The starting design is a 94-residue helical minibinder, and its target is a DUF4085 family protein from Pseudomonadota, possibly just one domain of it.

Target: MKYFTSEWWGSGCEGADGVFEKYQRYIDSVKDRLPKAALDFNANHTLHDSEVKLIVNDFQKREARLTFHGWDTAFEKKTCYRLTFSNVVLFEQCYPQADYFDTELGDLGYWEWEVVPEGIELRMLFVSSATFRLVFNDFSFKHEALQA

Starting design: SLERQIRRARYKVKQVRADAHFLKRNGSKEGIMERLKEYAEIADYLADVVRNNPDLSEEEREEFEEILEKIQEALEALLEYAYELYRKDPGRVQ

The binder lays its first helix across the target. R4 and R7 form salt bridges with target D102, Y11 and K14 rest on target V127, and A18, H21 and F22 meet an aromatic patch that includes target W9, F20 and Y110. Beyond the helix, binder S28 hydrogen-bonds to target A74 and E76, and R35 in the second helix pairs with target D49. All structures and binding outcomes here are computed, not measured.

## Candidate 1

Does K14H/A18H improve predicted binding? No, it makes it far worse. In the first helix, K14 hydrogen-bonds to target W9 and V127, while A18 lies against target W9 and Y110. The variant has no reliable modelled placement. Two rings may crowd this surface, but their effects cannot be separated.

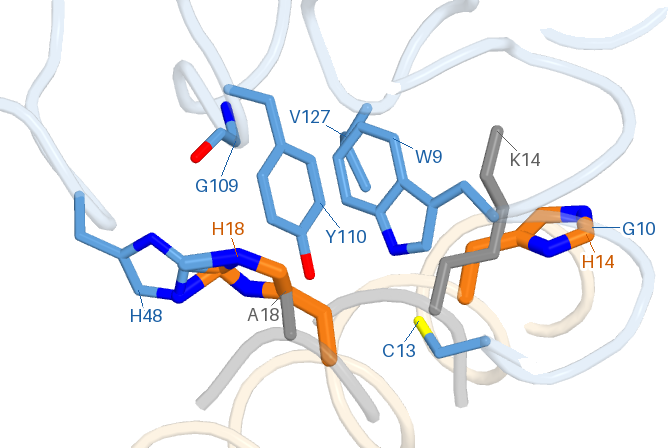
K14H/A18H near target W9, Y110 and V127, with old side chains gray, new ones orange and target residues blue. Only one of the repeated predictions is pictured each time, with dashes for its possible hydrogen bonds; only those that persist from model to model count as bonds in the text.

## Candidate 2

Is E3Y/E30D expected to keep, gain or lose binding? It is likely to lose a great deal, and its position on the target becomes uncertain. E3, in the first helix, has no stable contact. E30, in the second, sits near the like charge of target E76, and aspartate keeps that charge. These contacts do not explain the loss.

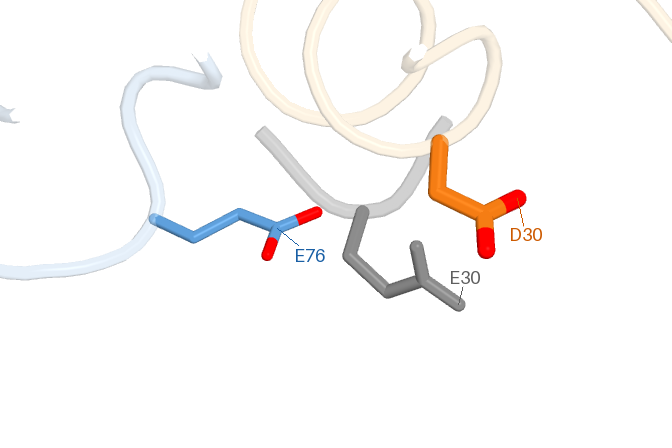
E30D beside target E76.

## Candidate 3

Is E30D/R35L predicted to improve or worsen binding? It worsens it sharply, again with no dependable pose. Leucine cannot make R35's salt bridge to target D49 and may offer nothing in exchange. E30D is present too, so the cause stays open.

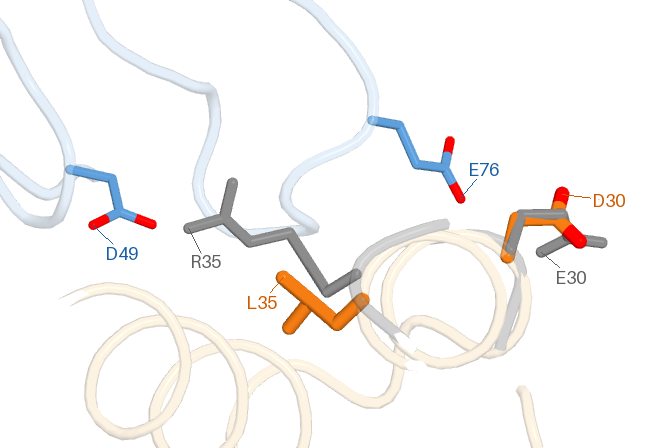
R35L/E30D, laid onto the earlier design's pose, with target D49 and E76.

## Candidate 4

Does F22M/G31A improve predicted binding? Yes. In the first helix, M22 keeps phenylalanine's contacts with target F20, H48, Y110 and W111 but leaves F75. In the second, A31 now packs against target F75, which glycine only grazed. Binder R7, R8 and Y11 also gain contacts with target E104. Flexible methionine may fit the aromatic patch well, and alanine generally steadies a helix, though neither is tested alone. This becomes the current lead.

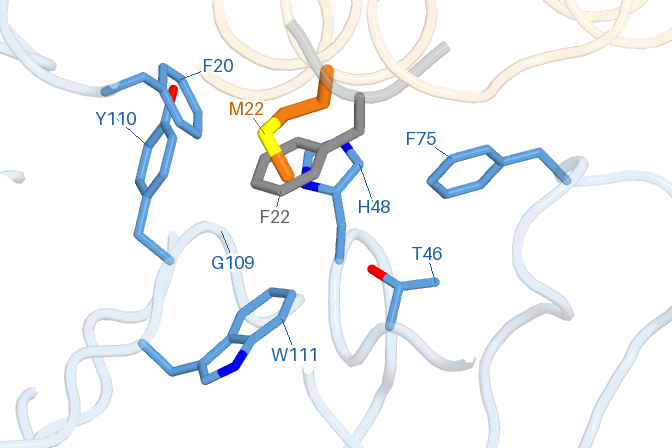
F22M among target F20, H48, F75, Y110 and W111.

## Candidate 5

Should K14M/A18N keep, gain or lose binding? It is predicted to lose heavily. M14 still touches target W9 and V127 but lacks lysine's hydrogen bonds to the V127 backbone and S129. N18 adds hydrogen bonds to target H48 and Y110, while binder M22 comes off Y110. The new bonds may not repay the loss of lysine's amine or the extra bulk at position 18.

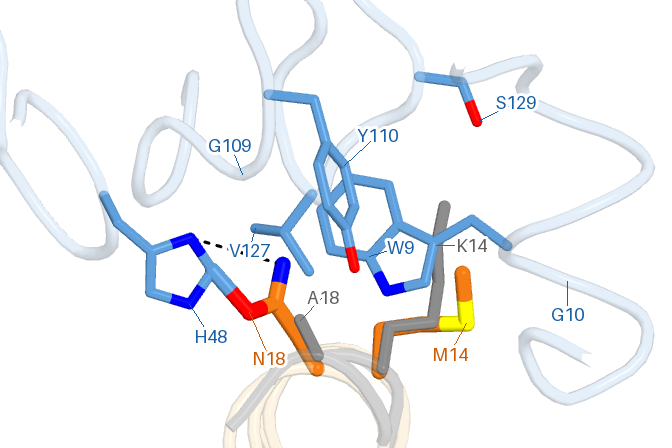
A18N/K14M with target W9, H48, Y110, V127 and S129.

## Candidate 6

Does R17Q/A18S improve or worsen modelled binding? It improves it. Q17 stays against target G12, giving up arginine's hydrogen bond to the G10 backbone. S18 touches target W9 and Y110 just as alanine does. The contacts do not account for the gain, although serine's small size plausibly suits a spot where histidine and asparagine accompany losses. Both substitutions join the current lead.

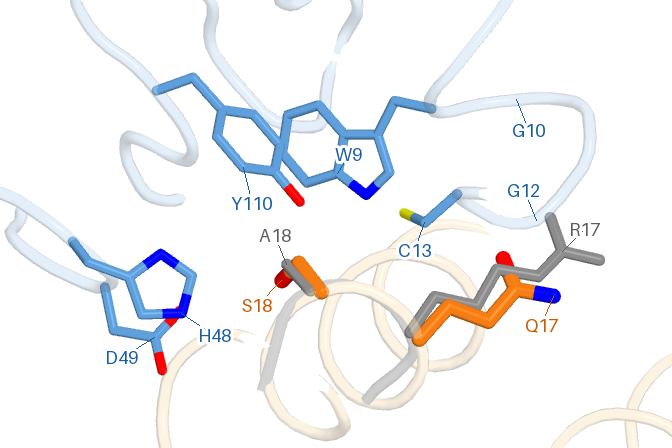
A18S/R17Q near target W9, G10, G12 and Y110.

## Candidate 7

Is R8Q/Q15S predicted to improve binding? No, it is roughly neutral. Along the first helix, Q8 swaps a salt bridge with target E104 for a hydrogen bond, and binder R4 picks up a bridge to E104. S15 loses glutamine's hydrogen bond to target D107. Neither original interaction seems essential, and the current lead stays.

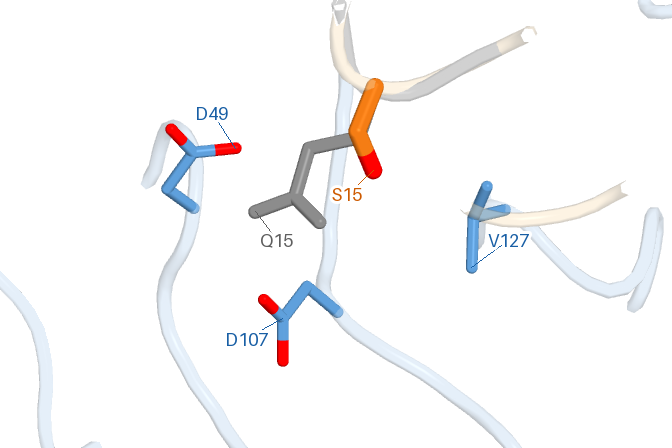
Q15S near target D49, D107 and V127.

## Candidate 8

What is D19M/N26A expected to do to binding? Leave it about the same. In the first helix, D19 hydrogen-bonds to target H48 but lies near the like charge of D49. Methionine instead packs against both and against target F75. Position 26 is marginal either way. Elsewhere, binder S18 gains a hydrogen bond to H48, while the K14 bond to target S129 and the R35 salt bridge disappear. Gains and losses may cancel, and neither substitution is kept.

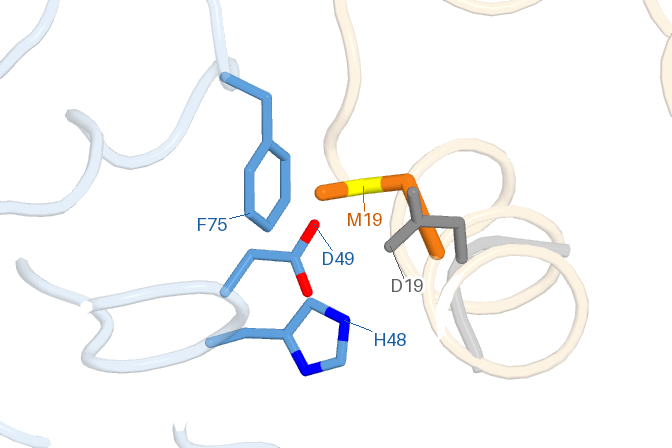
D19M beside target H48, D49 and F75.

## Candidate 9

Does R8E/E30D improve or worsen predicted binding? Neither; it looks neutral. Reversing the charge at position 8 removes the salt bridge to target E104, again suggesting that it is dispensable. D30 remains near target E76. E30D is tolerated here, so its partners or the older background may explain the earlier losses. The current lead is unchanged.

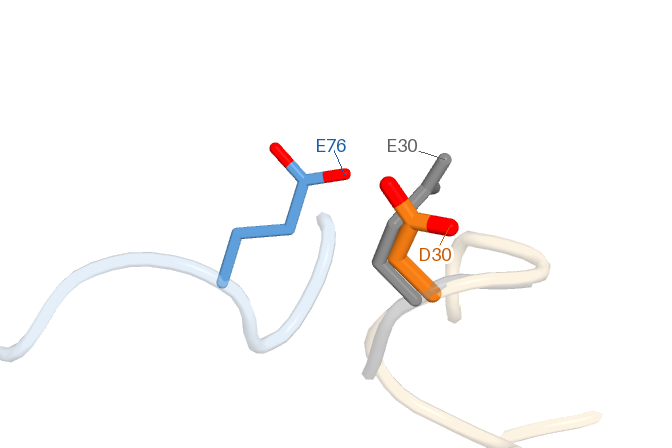
E30D next to target E76.

## Candidate 10

Does H21W/Y39K improve binding in the model? No, it makes it much worse, and no trustworthy pose emerges. H21, in the first helix, fits against target C13, A16 and Y110 and hydrogen-bonds to Y110. Y39, in the second, only brushes target D49. Tryptophan may be too large for the histidine's place, though Y39K could also disturb the binder.

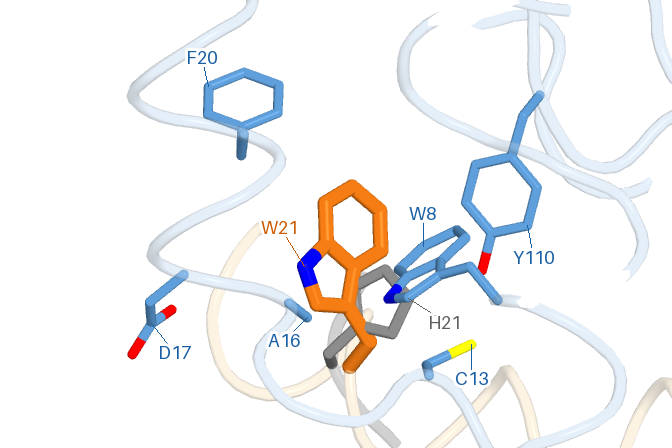
H21W among target W8, C13, A16, F20 and Y110.

## Candidate 11

Is G27E/S28Q likely to keep, gain or lose binding? The prediction is a loss. In the loop after the first helix, E27 finds no stable partner. Q28 touches target A74 but lacks serine's backbone hydrogen bond to it and its bond to target E76. Binder A31 also leaves target F75. Glycine and serine may permit a turn that the longer residues distort.

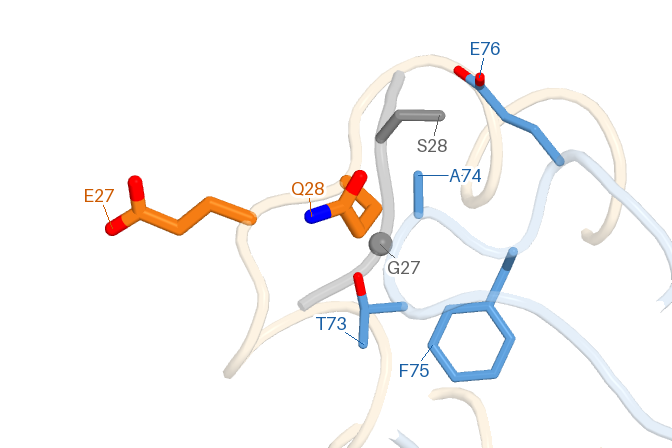
S28Q/G27E near target T73, A74, F75 and E76.

## Candidate 12

Is Y11F/E30Q predicted to help or hurt binding? Neither, to any clear degree. F11 keeps the ring against target V127 and S128 but loses tyrosine's hydrogen bond to the E104 backbone. Q30 removes the like charge near target E76. Unless these effects offset each other, neither the hydroxyl nor the repulsion matters much. The current lead stands.

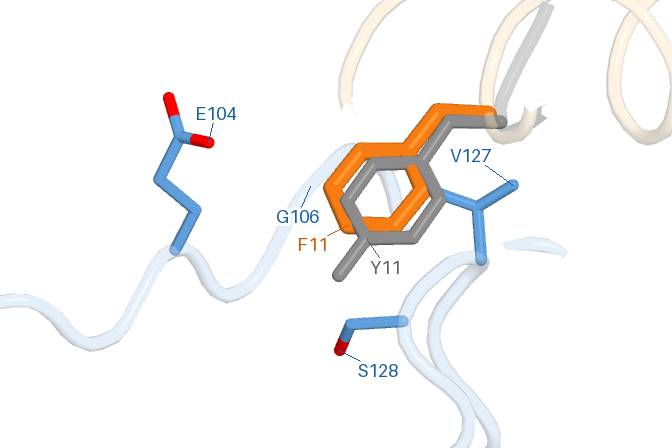
Y11F with target E104, G106, V127 and S128.

## Candidate 13

Does K14H/L23V improve predicted binding? No, it makes it worse. H14 keeps its contacts with target W9 and V127 but loses the bond to S129. V23, later in the same helix, still touches target F75, and binder Q15 lets go of target D107. Both lost bonds also vanish in neutral candidates, so they are an incomplete explanation. Lysine's reach and charge may matter, as may valine's poorer fit to a helix.

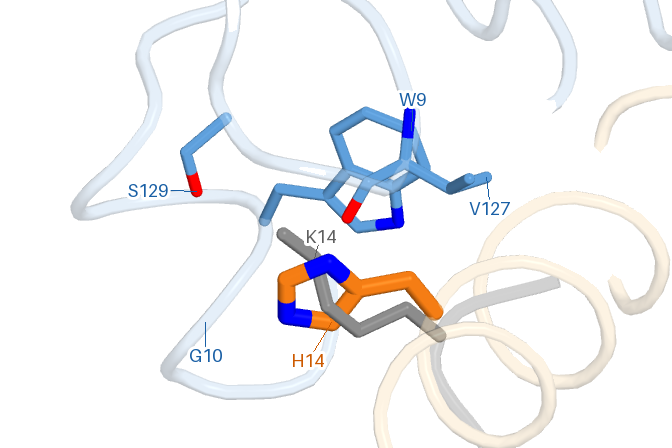
K14H near target W9, G10, V127 and S129.

## Candidate 14

Is R35F/A77D expected to keep, gain or lose binding? It is likely to gain. F35 abandons the salt bridge with target D49 and packs against target W71 and F75, while binder Q15 gains a hydrogen bond to D49. Position 77, in the third helix, makes no stable contact before or after. Aromatic packing is the likelier cause, and leucine in candidate 3 may have been unable to supply it, but F35 is not tested alone. Both substitutions enter the current lead.

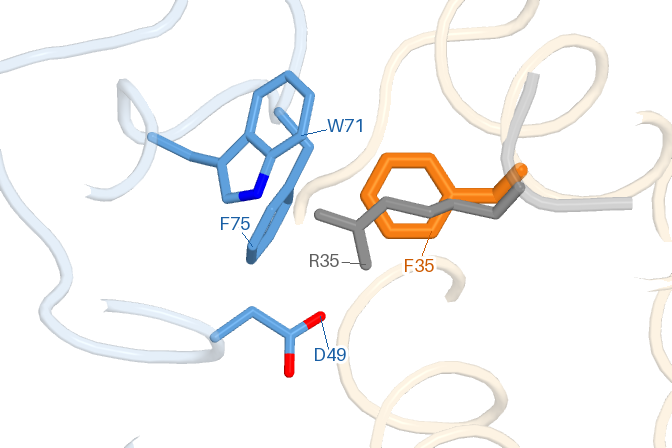
R35F with target D49, W71 and F75.

## Candidate 15

Does Q17H/F35I improve or worsen modelled binding? It worsens it. H17 rests on target G12, which glutamine only skims in the current lead. I35 loses the packing on target W71 and F75, and binder Q15 loses its bond to D49. As with leucine, a shorter aliphatic side chain seems a poor stand-in for the ring, though H17 may contribute.

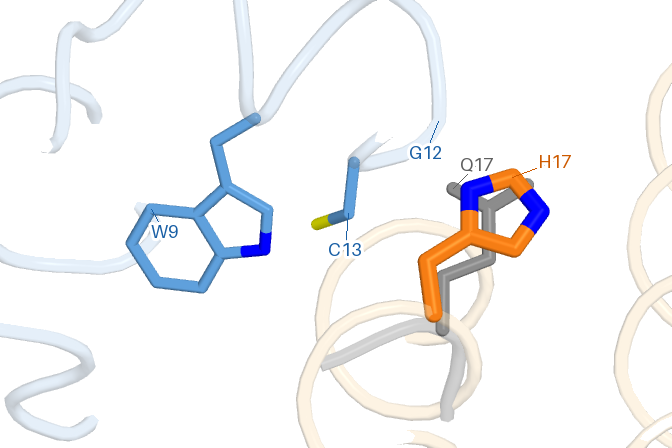
Q17H near target W9, G12 and C13.

## Candidate 16

Is Y11F/A31L predicted to improve binding? No, it is far worse. F11 retains target V127 and S128 and adds E104 and G106. L31 still meets target F75, but binder L23 loses F75, S28 loses its backbone bond to target A74, and Q15 loses its bond to D49. Since Y11F is tolerated in candidate 12, the likelier cause is leucine wedging this region away from the target.

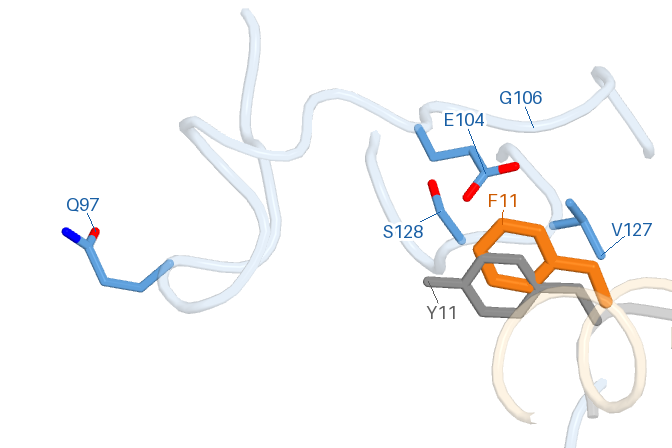
Y11F among target E104, G106, V127 and S128.

## Candidate 17

Should Q15K/S18H keep, gain or lose binding? A large loss is predicted. K15 turns hydrogen bonds with target D49 and D107 into salt bridges, and H18 adds bonds to target H48, D49 and the G109 backbone. Yet binder D19 loses its bond to H48, and F35 leaves target W71 and F75. Every candidate with a residue larger than serine at position 18 fares badly, which suggests that bulk there displaces other contacts.

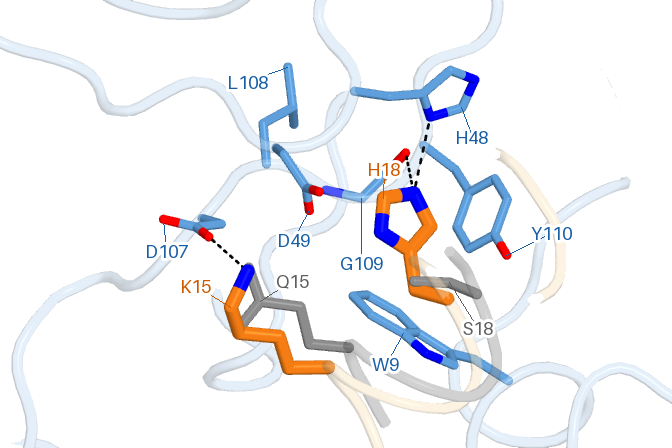
S18H/Q15K with target H48, D49, D107, G109 and Y110.

## Candidate 18

Is R7H/D19F predicted to improve or worsen binding? It worsens it. H7 trades the salt bridge with target D102 for packing on D99 and F101. F19 gives up the hydrogen bond to target H48 and lies against H48, D49 and F75, while binder F35 loses F75 and Q15 loses its bond to D49. Methionine is tolerated at position 19 in candidate 8, so the rigid ring may compete with F35, or the lost bridge may be responsible.

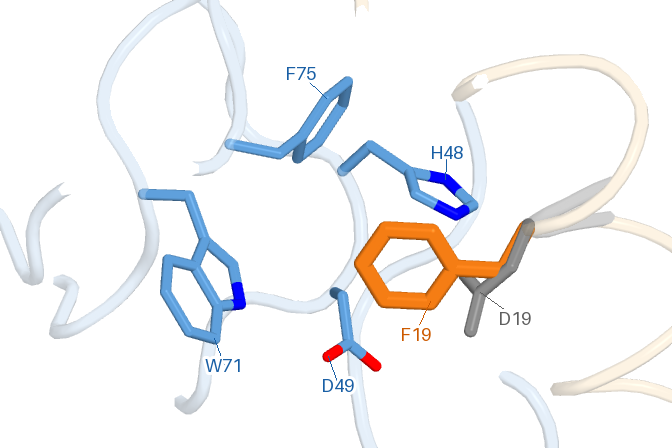
D19F beside target H48, D49, W71 and F75.

## What the target wants

The best design overall is candidate 14, which carries R17Q/A18S/F22M/G31A/R35F/A77D. Its modelled interface is confident, and its predicted binding is far better than the starting design's.

Final design: SLERQIRRARYKVKQVQSDAHMLKRNGSKEAIMEFLKEYAEIADYLADVVRNNPDLSEEEREEFEEILEKIQEALEDLLEYAYELYRKDPGRVQ

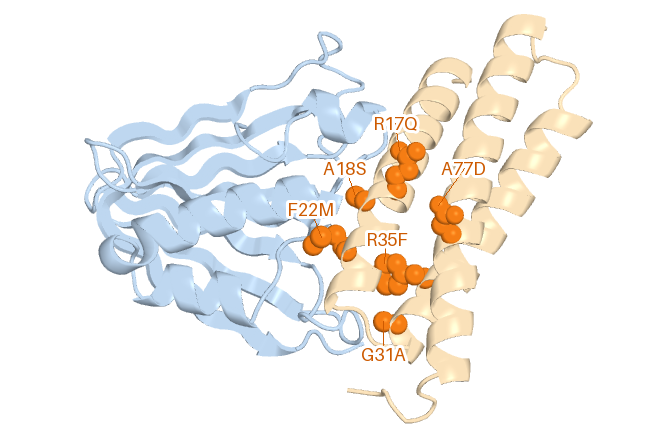
The final complex, with the target pale blue, the binder pale orange and side chains that differ from the start as orange spheres.

Substitutions come in pairs, so preferences at single positions are inferences. Along the first helix, the predictions favor lysine at 14 against target W9, V127 and S129, a small residue at 18 against target W9 and Y110, histidine at 21 bonded to Y110, and methionine at 22 against target F20 and H48. An aromatic ring at 11 covers target V127 and S128, and arginines at 4 and 7 complement target D102. The best design also has neutral, polar glutamines at 15 and 17.

Around target W71 and F75, the predictions favor nonpolar packing from binder L23, a small alanine at 31 and phenylalanine at 35. Binder G27 and S28 appear to hold the loop against target A74 and E76. Positions 8 and 30 look more forgiving.

The changes to avoid are extra bulk at binder positions 18, 21 and 31, replacing K14, longer side chains in the loop, and leucine or isoleucine at 35. Added hydrogen bonds and salt bridges bring no predicted benefit here when they come at the cost of the surrounding packing.